The target was a C-type lectin domain-containing protein from Archelosauria.

Target sequence: MYCASVFSLVWIFINGNSAGEKTFQANGSEGDFETSKATCSQAGGLLASPRNSAENTAIHQIVVRHNKKAFIGINDIQTEGTFKYLSGEAIRYSNWAAGEPNNGGGTEDCVEIYPDGRWNDRSCNEKRLIICEF

Starting nanobody, numbered sequentially along the chain: EVQLVESGGGLVQPGGSLRLSCAASGFTFSDYTMAWYRQAPGKGRELVAGINSKGSTTYADSVKGRFTISRDNAKNTLYLQMNSLRPEDTAVYYCAAYGDSYSDDDDKIHWGQGTLVTVSS

Backbone model:
Amino acid sequence: MYCASVFSLVWIFINGNSAGEKTFQANGSEGDFETSKATCSQAGGLLASPRNSAENTAIHQIVVRHNKKAFIGINDIQTEGTFKYLSGEAIRYSNWAAGEPNNGGGTEDCVEIYPDGRWNDRSCNEKRLIICEF
Amino acid sequence: EVQLVESGGGLVQPGGSLRLSCAASGFTFSDYTMAWYRQAPGKGRELVAGINSKGSTTYADSVKGRFTISRDNAKNTLYLQMNSLRPEDTAVYYCAAYGDSYSDDDDKIHWGQGTLVTVSS
């Protein structure tokens, strides 16, 4: 797929962060959750999904670098109150901000990451920085 | 327009104290997470301390026990009390603001212009 190859080249030329075997990258573009998933998939990766504190740090440093909060690849869309990775596996690691998730208004099924690395549940329709993992 | 204006930086001897202030306007201050970041020459910005809209605080390990973040929502002002200052605390200190669960949809991190803190023997 030429689109994936083009996105891969763009993502390679932008400074990324690594944690373990994963590399996290952004090019400054934004999208809602579905657009973010599609963009990362087309680039040959996945929406960034922290599985431990080192990965979480690598991701939120990109948030600071780009001055924008980001979605991560975790949501409770399938089963309200049960947060899962895109694979459908339930999360084990979490870094919720104090008082979160609060499911504000019953519609905040997606998760954003703050510049300090803490998580907040947020409507999947908001636009956030796209961060991909590879 | 969001504005964050830092003040209180300066030259201080090791072991000294400074209090930084950040005057904020252009948003509902009480609904935002406020933070101090710093940037030493040739380095990236790093979190120093944060305080969310409910008053919960976070500190970098390197400043715990020496620095205290606070906010005055009536005055739209963020503070950083810095005690027992060390040469490695030398940096430009930036006030930052970003929306949390209680703010409207604001996807950006807002930064001040910075105030220089120099700790020199």

The structures and binding effects described here may be plausible, but all were computed rather than measured.

## Mutant 1: position 101

The first replacement was S to D at position 101, in the binder's CDR3 loop. The serine had hydrogen-bonded to target E100 and, through a backbone bond, to Y114. Predicted affinity was essentially unchanged, so the starting design remained the current lead. The aspartate formed a salt bridge with target R122 and hydrogen bonds to N102 and N120, but repulsion from nearby E100 and E108 probably offset them.

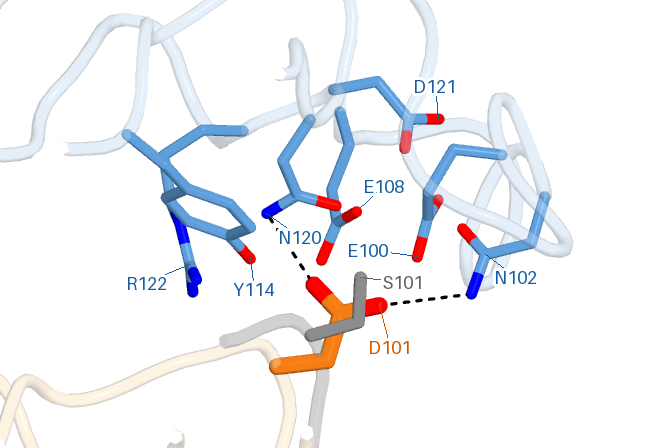
S to D at position 101, with the old side chain in gray, the new one in orange and target residues, including E100 and R122, in blue. Here and below, any dashes link polar atoms that lie close in one sampled model; the text counts only contacts that most of the models share.

## Mutant 2: position 109

I to Y at position 109 changed a CDR3 residue that lay against target V63, N67, K68 and P115 and shared a backbone hydrogen bond with N67. Predicted affinity came out far lower. No reliable pose emerged, and the aromatic ring may have been too bulky for this site.

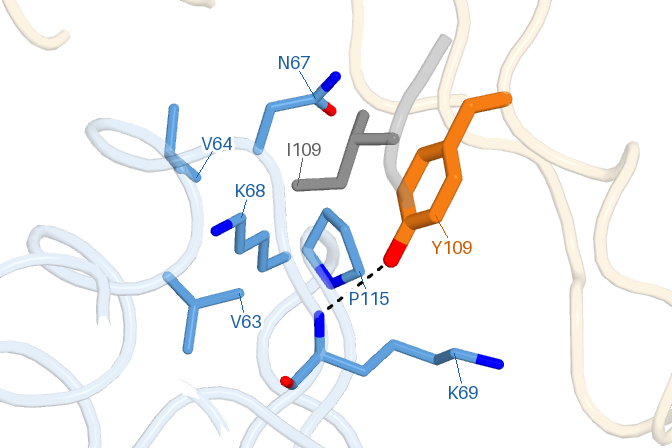
I to Y at position 109, beside target V63, N67, K68 and P115.

## Mutant 3: position 99

The backbone of binder G99, in CDR3, hydrogen-bonded to target K69. With G to D at position 99, predicted affinity was much lower. The complex could not be modelled with confidence. Although an acid near a lysine looks attractive, the loop may have needed glycine's small size or unusual backbone freedom.

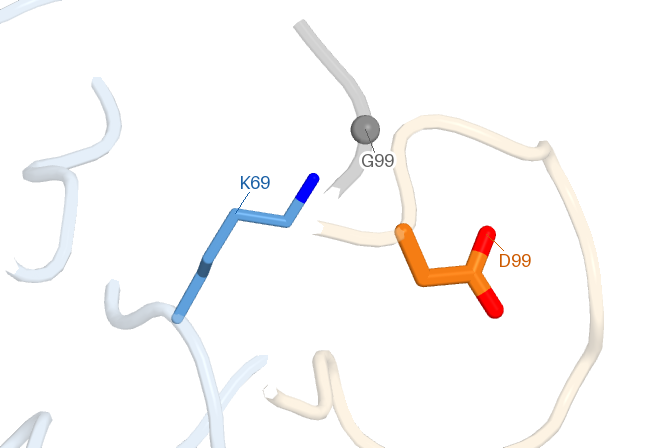
G to D at position 99, laid onto the earlier design's pose near target K69.

## Mutant 4: position 101

S to I at position 101 put a branched hydrocarbon in place of the serine that bonded to target E100 and Y114. The mutant had far lower predicted affinity. Its placement on the target was uncertain, but a nonpolar group was probably a poor match for the charged surroundings of target E100 and R122.

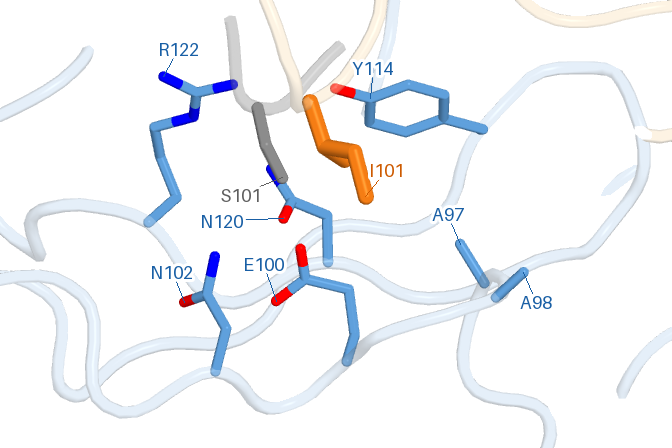
S to I at position 101, among target E100, Y114, N120 and R122.

## Mutant 5: position 98

Y to W at position 98 enlarged a CDR3 aromatic residue that rested on target Y114 and P115 and hydrogen-bonded to D116. Predicted affinity was much higher, and this mutant became the current lead.

The tryptophan gave up the hydrogen bond and packed against all three residues, suggesting that broad ring contact mattered more here. The loop's other contacts also shifted: binder S101 lost its bonds to target E100 and Y114, while binder S101 and Y102 gained backbone hydrogen bonds to target R122.

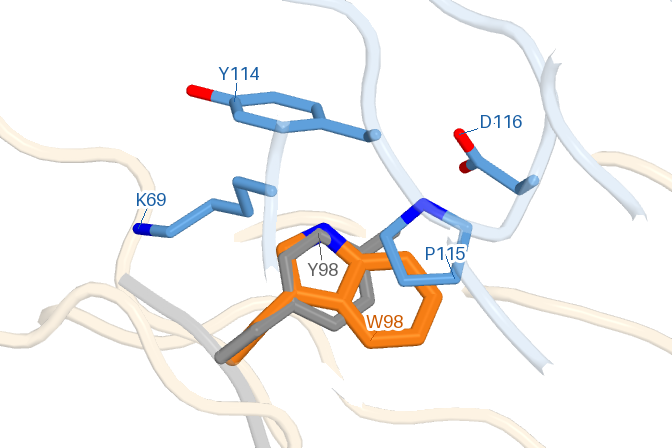
Y to W at position 98, with target K69, Y114, P115 and D116.

## Mutant 6: positions 102 and 104

Two CDR3 replacements came together, Y to S at position 102 and D to Y at position 104. The tyrosine had touched and hydrogen-bonded to target N102, and the aspartate had formed a salt bridge with target K69. Predicted affinity stayed about level, and the pair was not kept. Neither new residue held a lasting contact with the target. The old contacts may have been dispensable in this design, though neither replacement was tested alone.

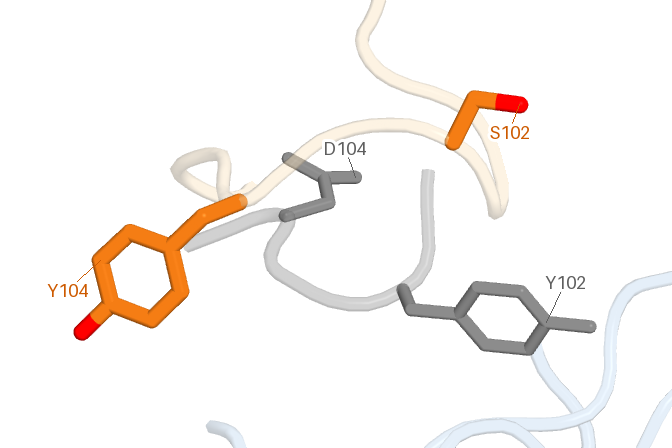
Y to S at position 102 and D to Y at position 104, with the old binder laid onto the new pose and no target residue near enough to draw.

## Mutant 7: position 101

In the current lead, binder S101 made only a backbone hydrogen bond to target R122. S to L at position 101 sent predicted affinity sharply lower. The leucine kept that bond, added one to target Y114 and pressed against E100, while binder I109 gained a backbone bond to target N67 but lost contact with V63 and K68. As with isoleucine, a greasy side chain seemed ill suited to this polar patch.

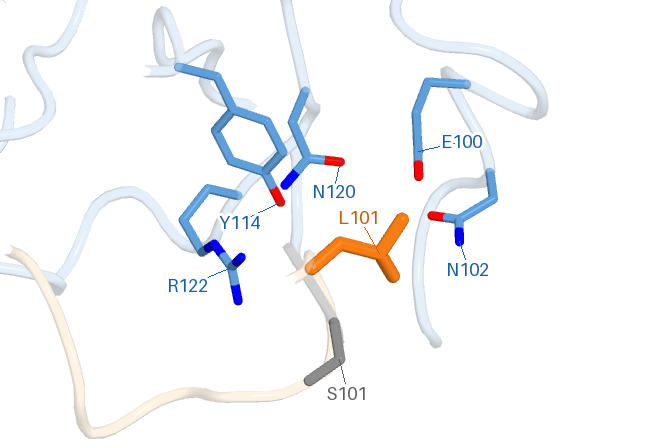
S to L at position 101, near target E100, Y114 and R122.

## Mutant 8: position 100

D to F at position 100 exchanged a CDR3 aspartate lying against target Y114 for an aromatic residue. The result was far lower predicted affinity. With no dependable pose, there was no evidence of ring stacking, and the site may have required a short or negatively charged side chain.

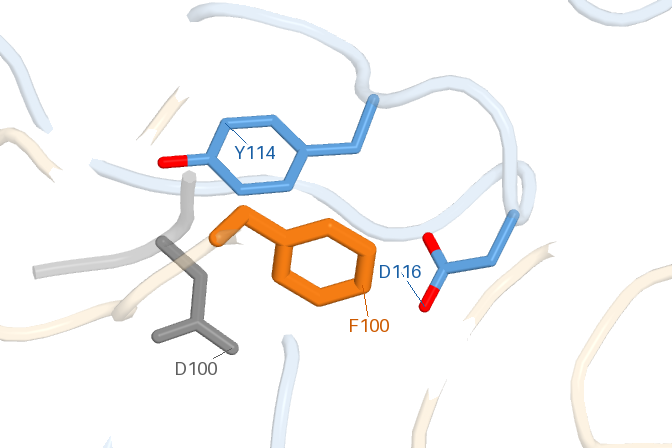
D to F at position 100, alongside target Y114 and D116.

## Mutant 9: position 99

G to P at position 99 replaced the glycine whose backbone bonded to target K69. Predicted affinity ended up far lower than the current lead's, and the binding geometry was unresolved. Proline adds bulk and restricts the backbone, so this result, like that for aspartate, pointed to a need for glycine's compactness or flexibility.

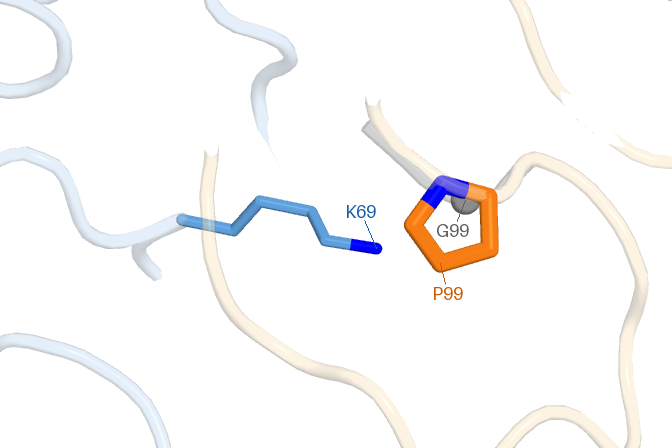
G to P at position 99, next to target K69.

## Mutant 10: position 109

I to M at position 109 put a longer, unbranched chain where isoleucine met target V63, N67, K68 and P115. Predicted affinity was much lower. Methionine retained the backbone bond to N67 and the packing against N67 and P115, but lost V63 and K68. Hydrophobicity alone was apparently insufficient without a compact, branched shape.

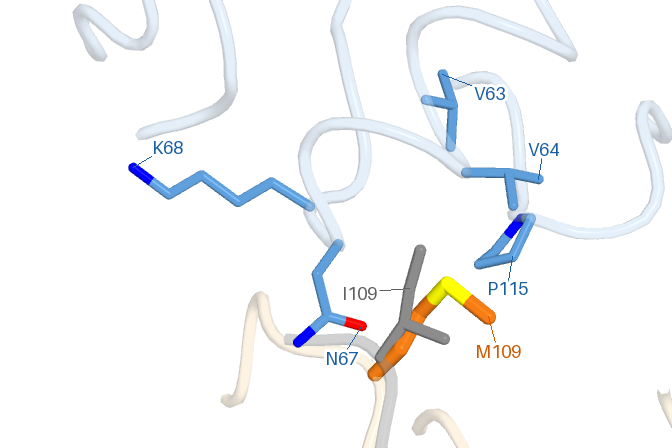
I to M at position 109, with target V63, N67, K68 and P115.

## Mutant 11: position 109

The same isoleucine, seated against target V63, N67, K68 and P115, was changed in I to T at position 109. This gave lower predicted affinity, though the drop was smaller than with methionine.

Threonine kept the same contacts as methionine. Elsewhere, binder Y102 lost its backbone bond to target R122, and binder D105 came near the like-charged target E126. Threonine branches at its beta carbon as isoleucine does, which may have limited the loss, but its hydroxyl probably suited the site less well than hydrocarbon.

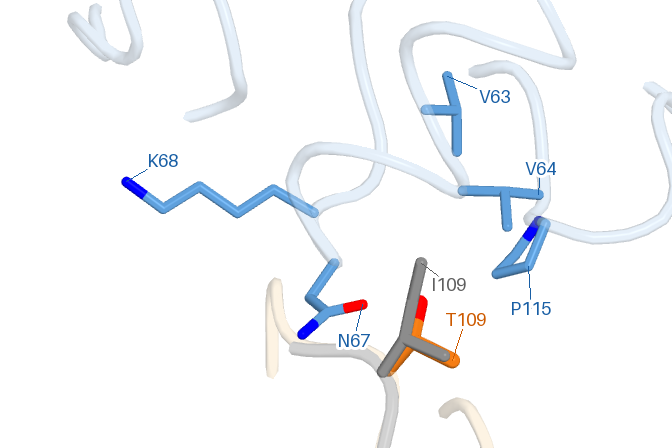
I to T at position 109, near target V63, N67, K68 and P115.

## Mutant 12: position 100

D to Q at position 100 made the residue resting on target Y114 longer and neutral. Predicted affinity turned out far lower. Glutamine still touched Y114 and added a hydrogen bond to target E100 and a backbone bond to R122, while binder D105 approached the acidic target E126. These contacts did not readily explain so large a loss. Together with the phenylalanine result, it suggested that aspartate's length or charge mattered, perhaps for the loop's shape.

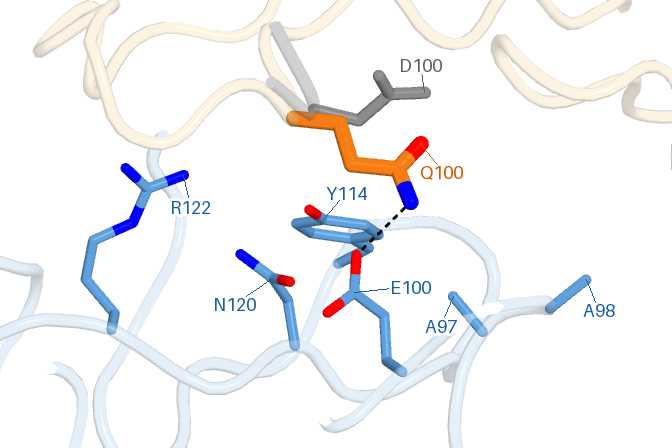
D to Q at position 100, among target E100, Y114 and R122.

## Mutant 13: position 109

I to V at position 109 trimmed one carbon from the side chain touching target V63, N67, K68 and P115. Predicted affinity was higher, and the mutant, carrying W98 and V109, took over as the current lead.

Valine no longer reached target V63, but it kept the N67 backbone bond and the packing against N67, K68 and P115. Unlike methionine and threonine, it was both nonpolar and beta-branched, which may have preserved the K68 contact. No new contact accounted for its advantage over isoleucine, so it may simply have fitted more easily.

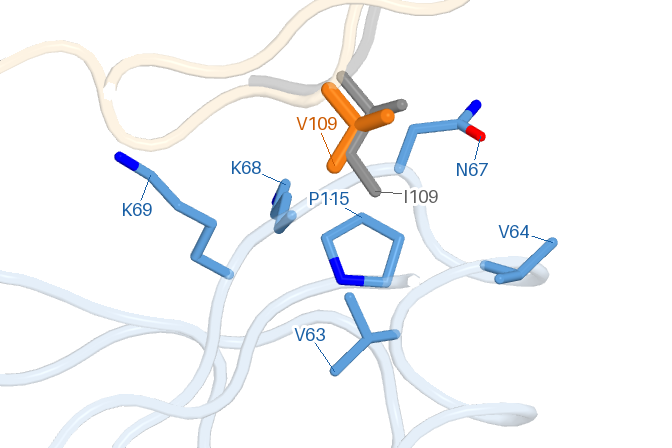
I to V at position 109, beside target V63, N67, K68 and P115.

## Mutant 14: position 98

Binder W98 now spanned target K69, Y114, P115 and D116. After W to V at position 98, predicted affinity was far lower. The model gave no trustworthy pose. Valine was probably too small to cover a surface that tyrosine had served and tryptophan had served better.

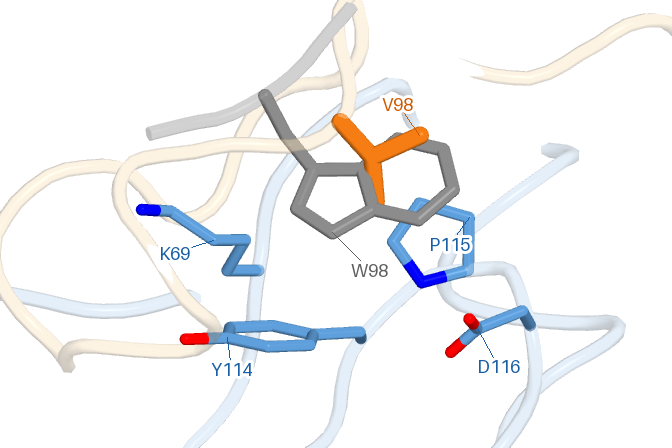
W to V at position 98, laid onto the earlier design's pose with target K69, Y114, P115 and D116.

## Mutant 15: position 109

V to W at position 109 placed the largest side chain where valine contacted target N67, K68 and P115. Much lower predicted affinity followed, with no well-defined complex. Like tyrosine before it, tryptophan probably overfilled the site.

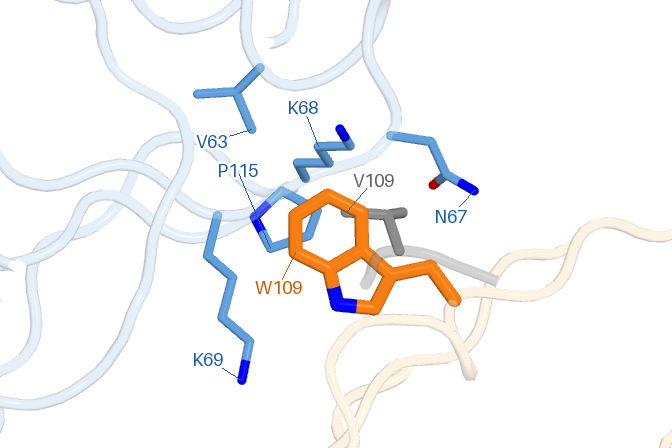
V to W at position 109, among target N67, K68 and P115.

## Mutant 16: positions 103 and 107

This mutant combined S to G at position 103 with D to L at position 107, both in CDR3. The serine had made no consistent target contact. The aspartate had leaned on target R128 and shared a backbone hydrogen bond with K69, while lying near the like-charged E30. The pair gave higher predicted affinity, and both replacements joined the current lead.

The leucine kept the backbone bond and packed against target E30, K68 and R128, whereas the glycine only grazed E108 and R122. Binder D104 gained a salt bridge and a backbone bond to target R128, although it also neared the acidic E112. Trading charge repulsion for packing was a plausible cause, since charged residues also offer hydrocarbon stems. However, glycine could have helped the loop settle, and the two effects were not separated.

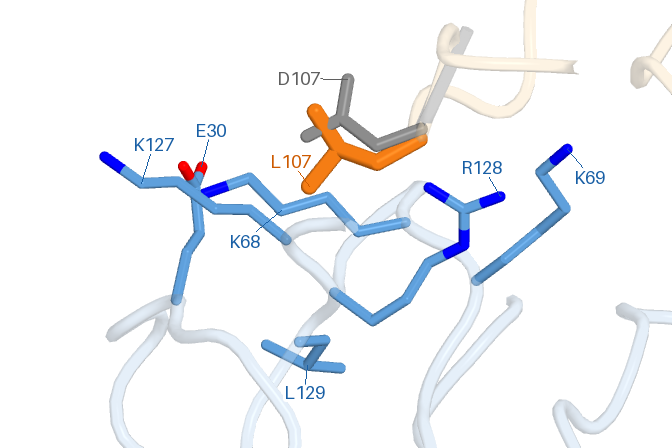
D to L at position 107, with target E30, K68, K69 and R128.

## Mutant 17: position 109

V to Y at position 109 introduced a ring where the current lead's valine met target N67, K68 and P115. Predicted affinity was far lower, and the binder could not be placed reliably. The replacements made elsewhere in the loop had apparently created no room for an aromatic residue here.

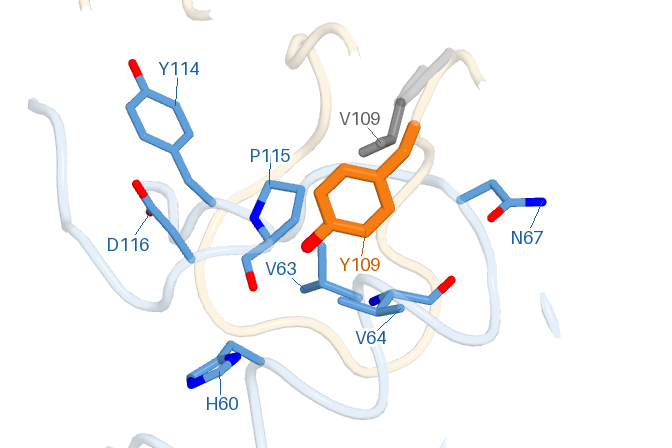
V to Y at position 109, laid onto the earlier design's pose near target V63, N67 and P115.

## Mutant 18: position 109

V to N at position 109 swapped the valine against target N67, K68 and P115 for a small amide. This left predicted affinity much lower. No convincing pose was found. Asparagine is polar and lacks beta branching, so modest size alone was probably not enough.

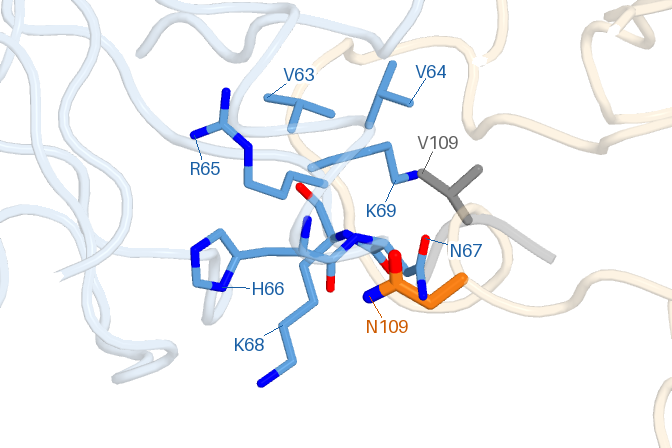
V to N at position 109, laid onto the earlier design's pose beside target V63, N67 and K68.

## The resulting design

The best design was mutant 16, whose predicted affinity was far higher than the starting nanobody's. It carried Y to W at position 98, S to G at position 103, D to L at position 107 and I to V at position 109, and its interface was modelled with confidence.

Final sequence: EVQLVESGGGLVQPGGSLRLSCAASGFTFSDYTMAWYRQAPGKGRELVAGINSKGSTTYADSVKGRFTISRDNAKNTLYLQMNSLRPEDTAVYYCAAWGDSYGDDDLKVHWGQGTLVTVSS

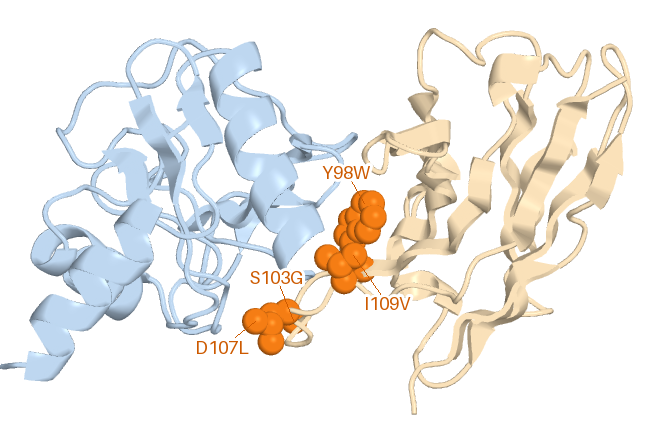
The whole final complex, with the target in pale blue, the binder in pale orange and side chains that differ from the start as orange spheres.

## What the predictions favored

CDR3 carried most of the interface. Backbone hydrogen bonds linked binder G99, D106 and L107 to target K69, binder S101 to target R122, and binder V109 to target N67. Binder D104 formed salt bridges with target K69, R122 and R128. Outside the loop, binder Y37 bonded to the backbone of target P115, binder K54 paired with target E100, and binder W111 met target V64 and N67, though these positions were never varied.

The predictions favored a broad aromatic side chain at binder position 98, ideally tryptophan, over target Y114 and P115. At position 109 they favored a compact, nonpolar, beta-branched residue, with valine ahead of isoleucine. They also favored keeping G99 and D100, a small polar residue at 101, and L107 together with G103.

Among the replacements tried, the predictions argued against shrinking position 98, giving up the glycine at 99 or the aspartate at 100, putting hydrophobic side chains at 101, and placing aromatic, long or polar ones at 109.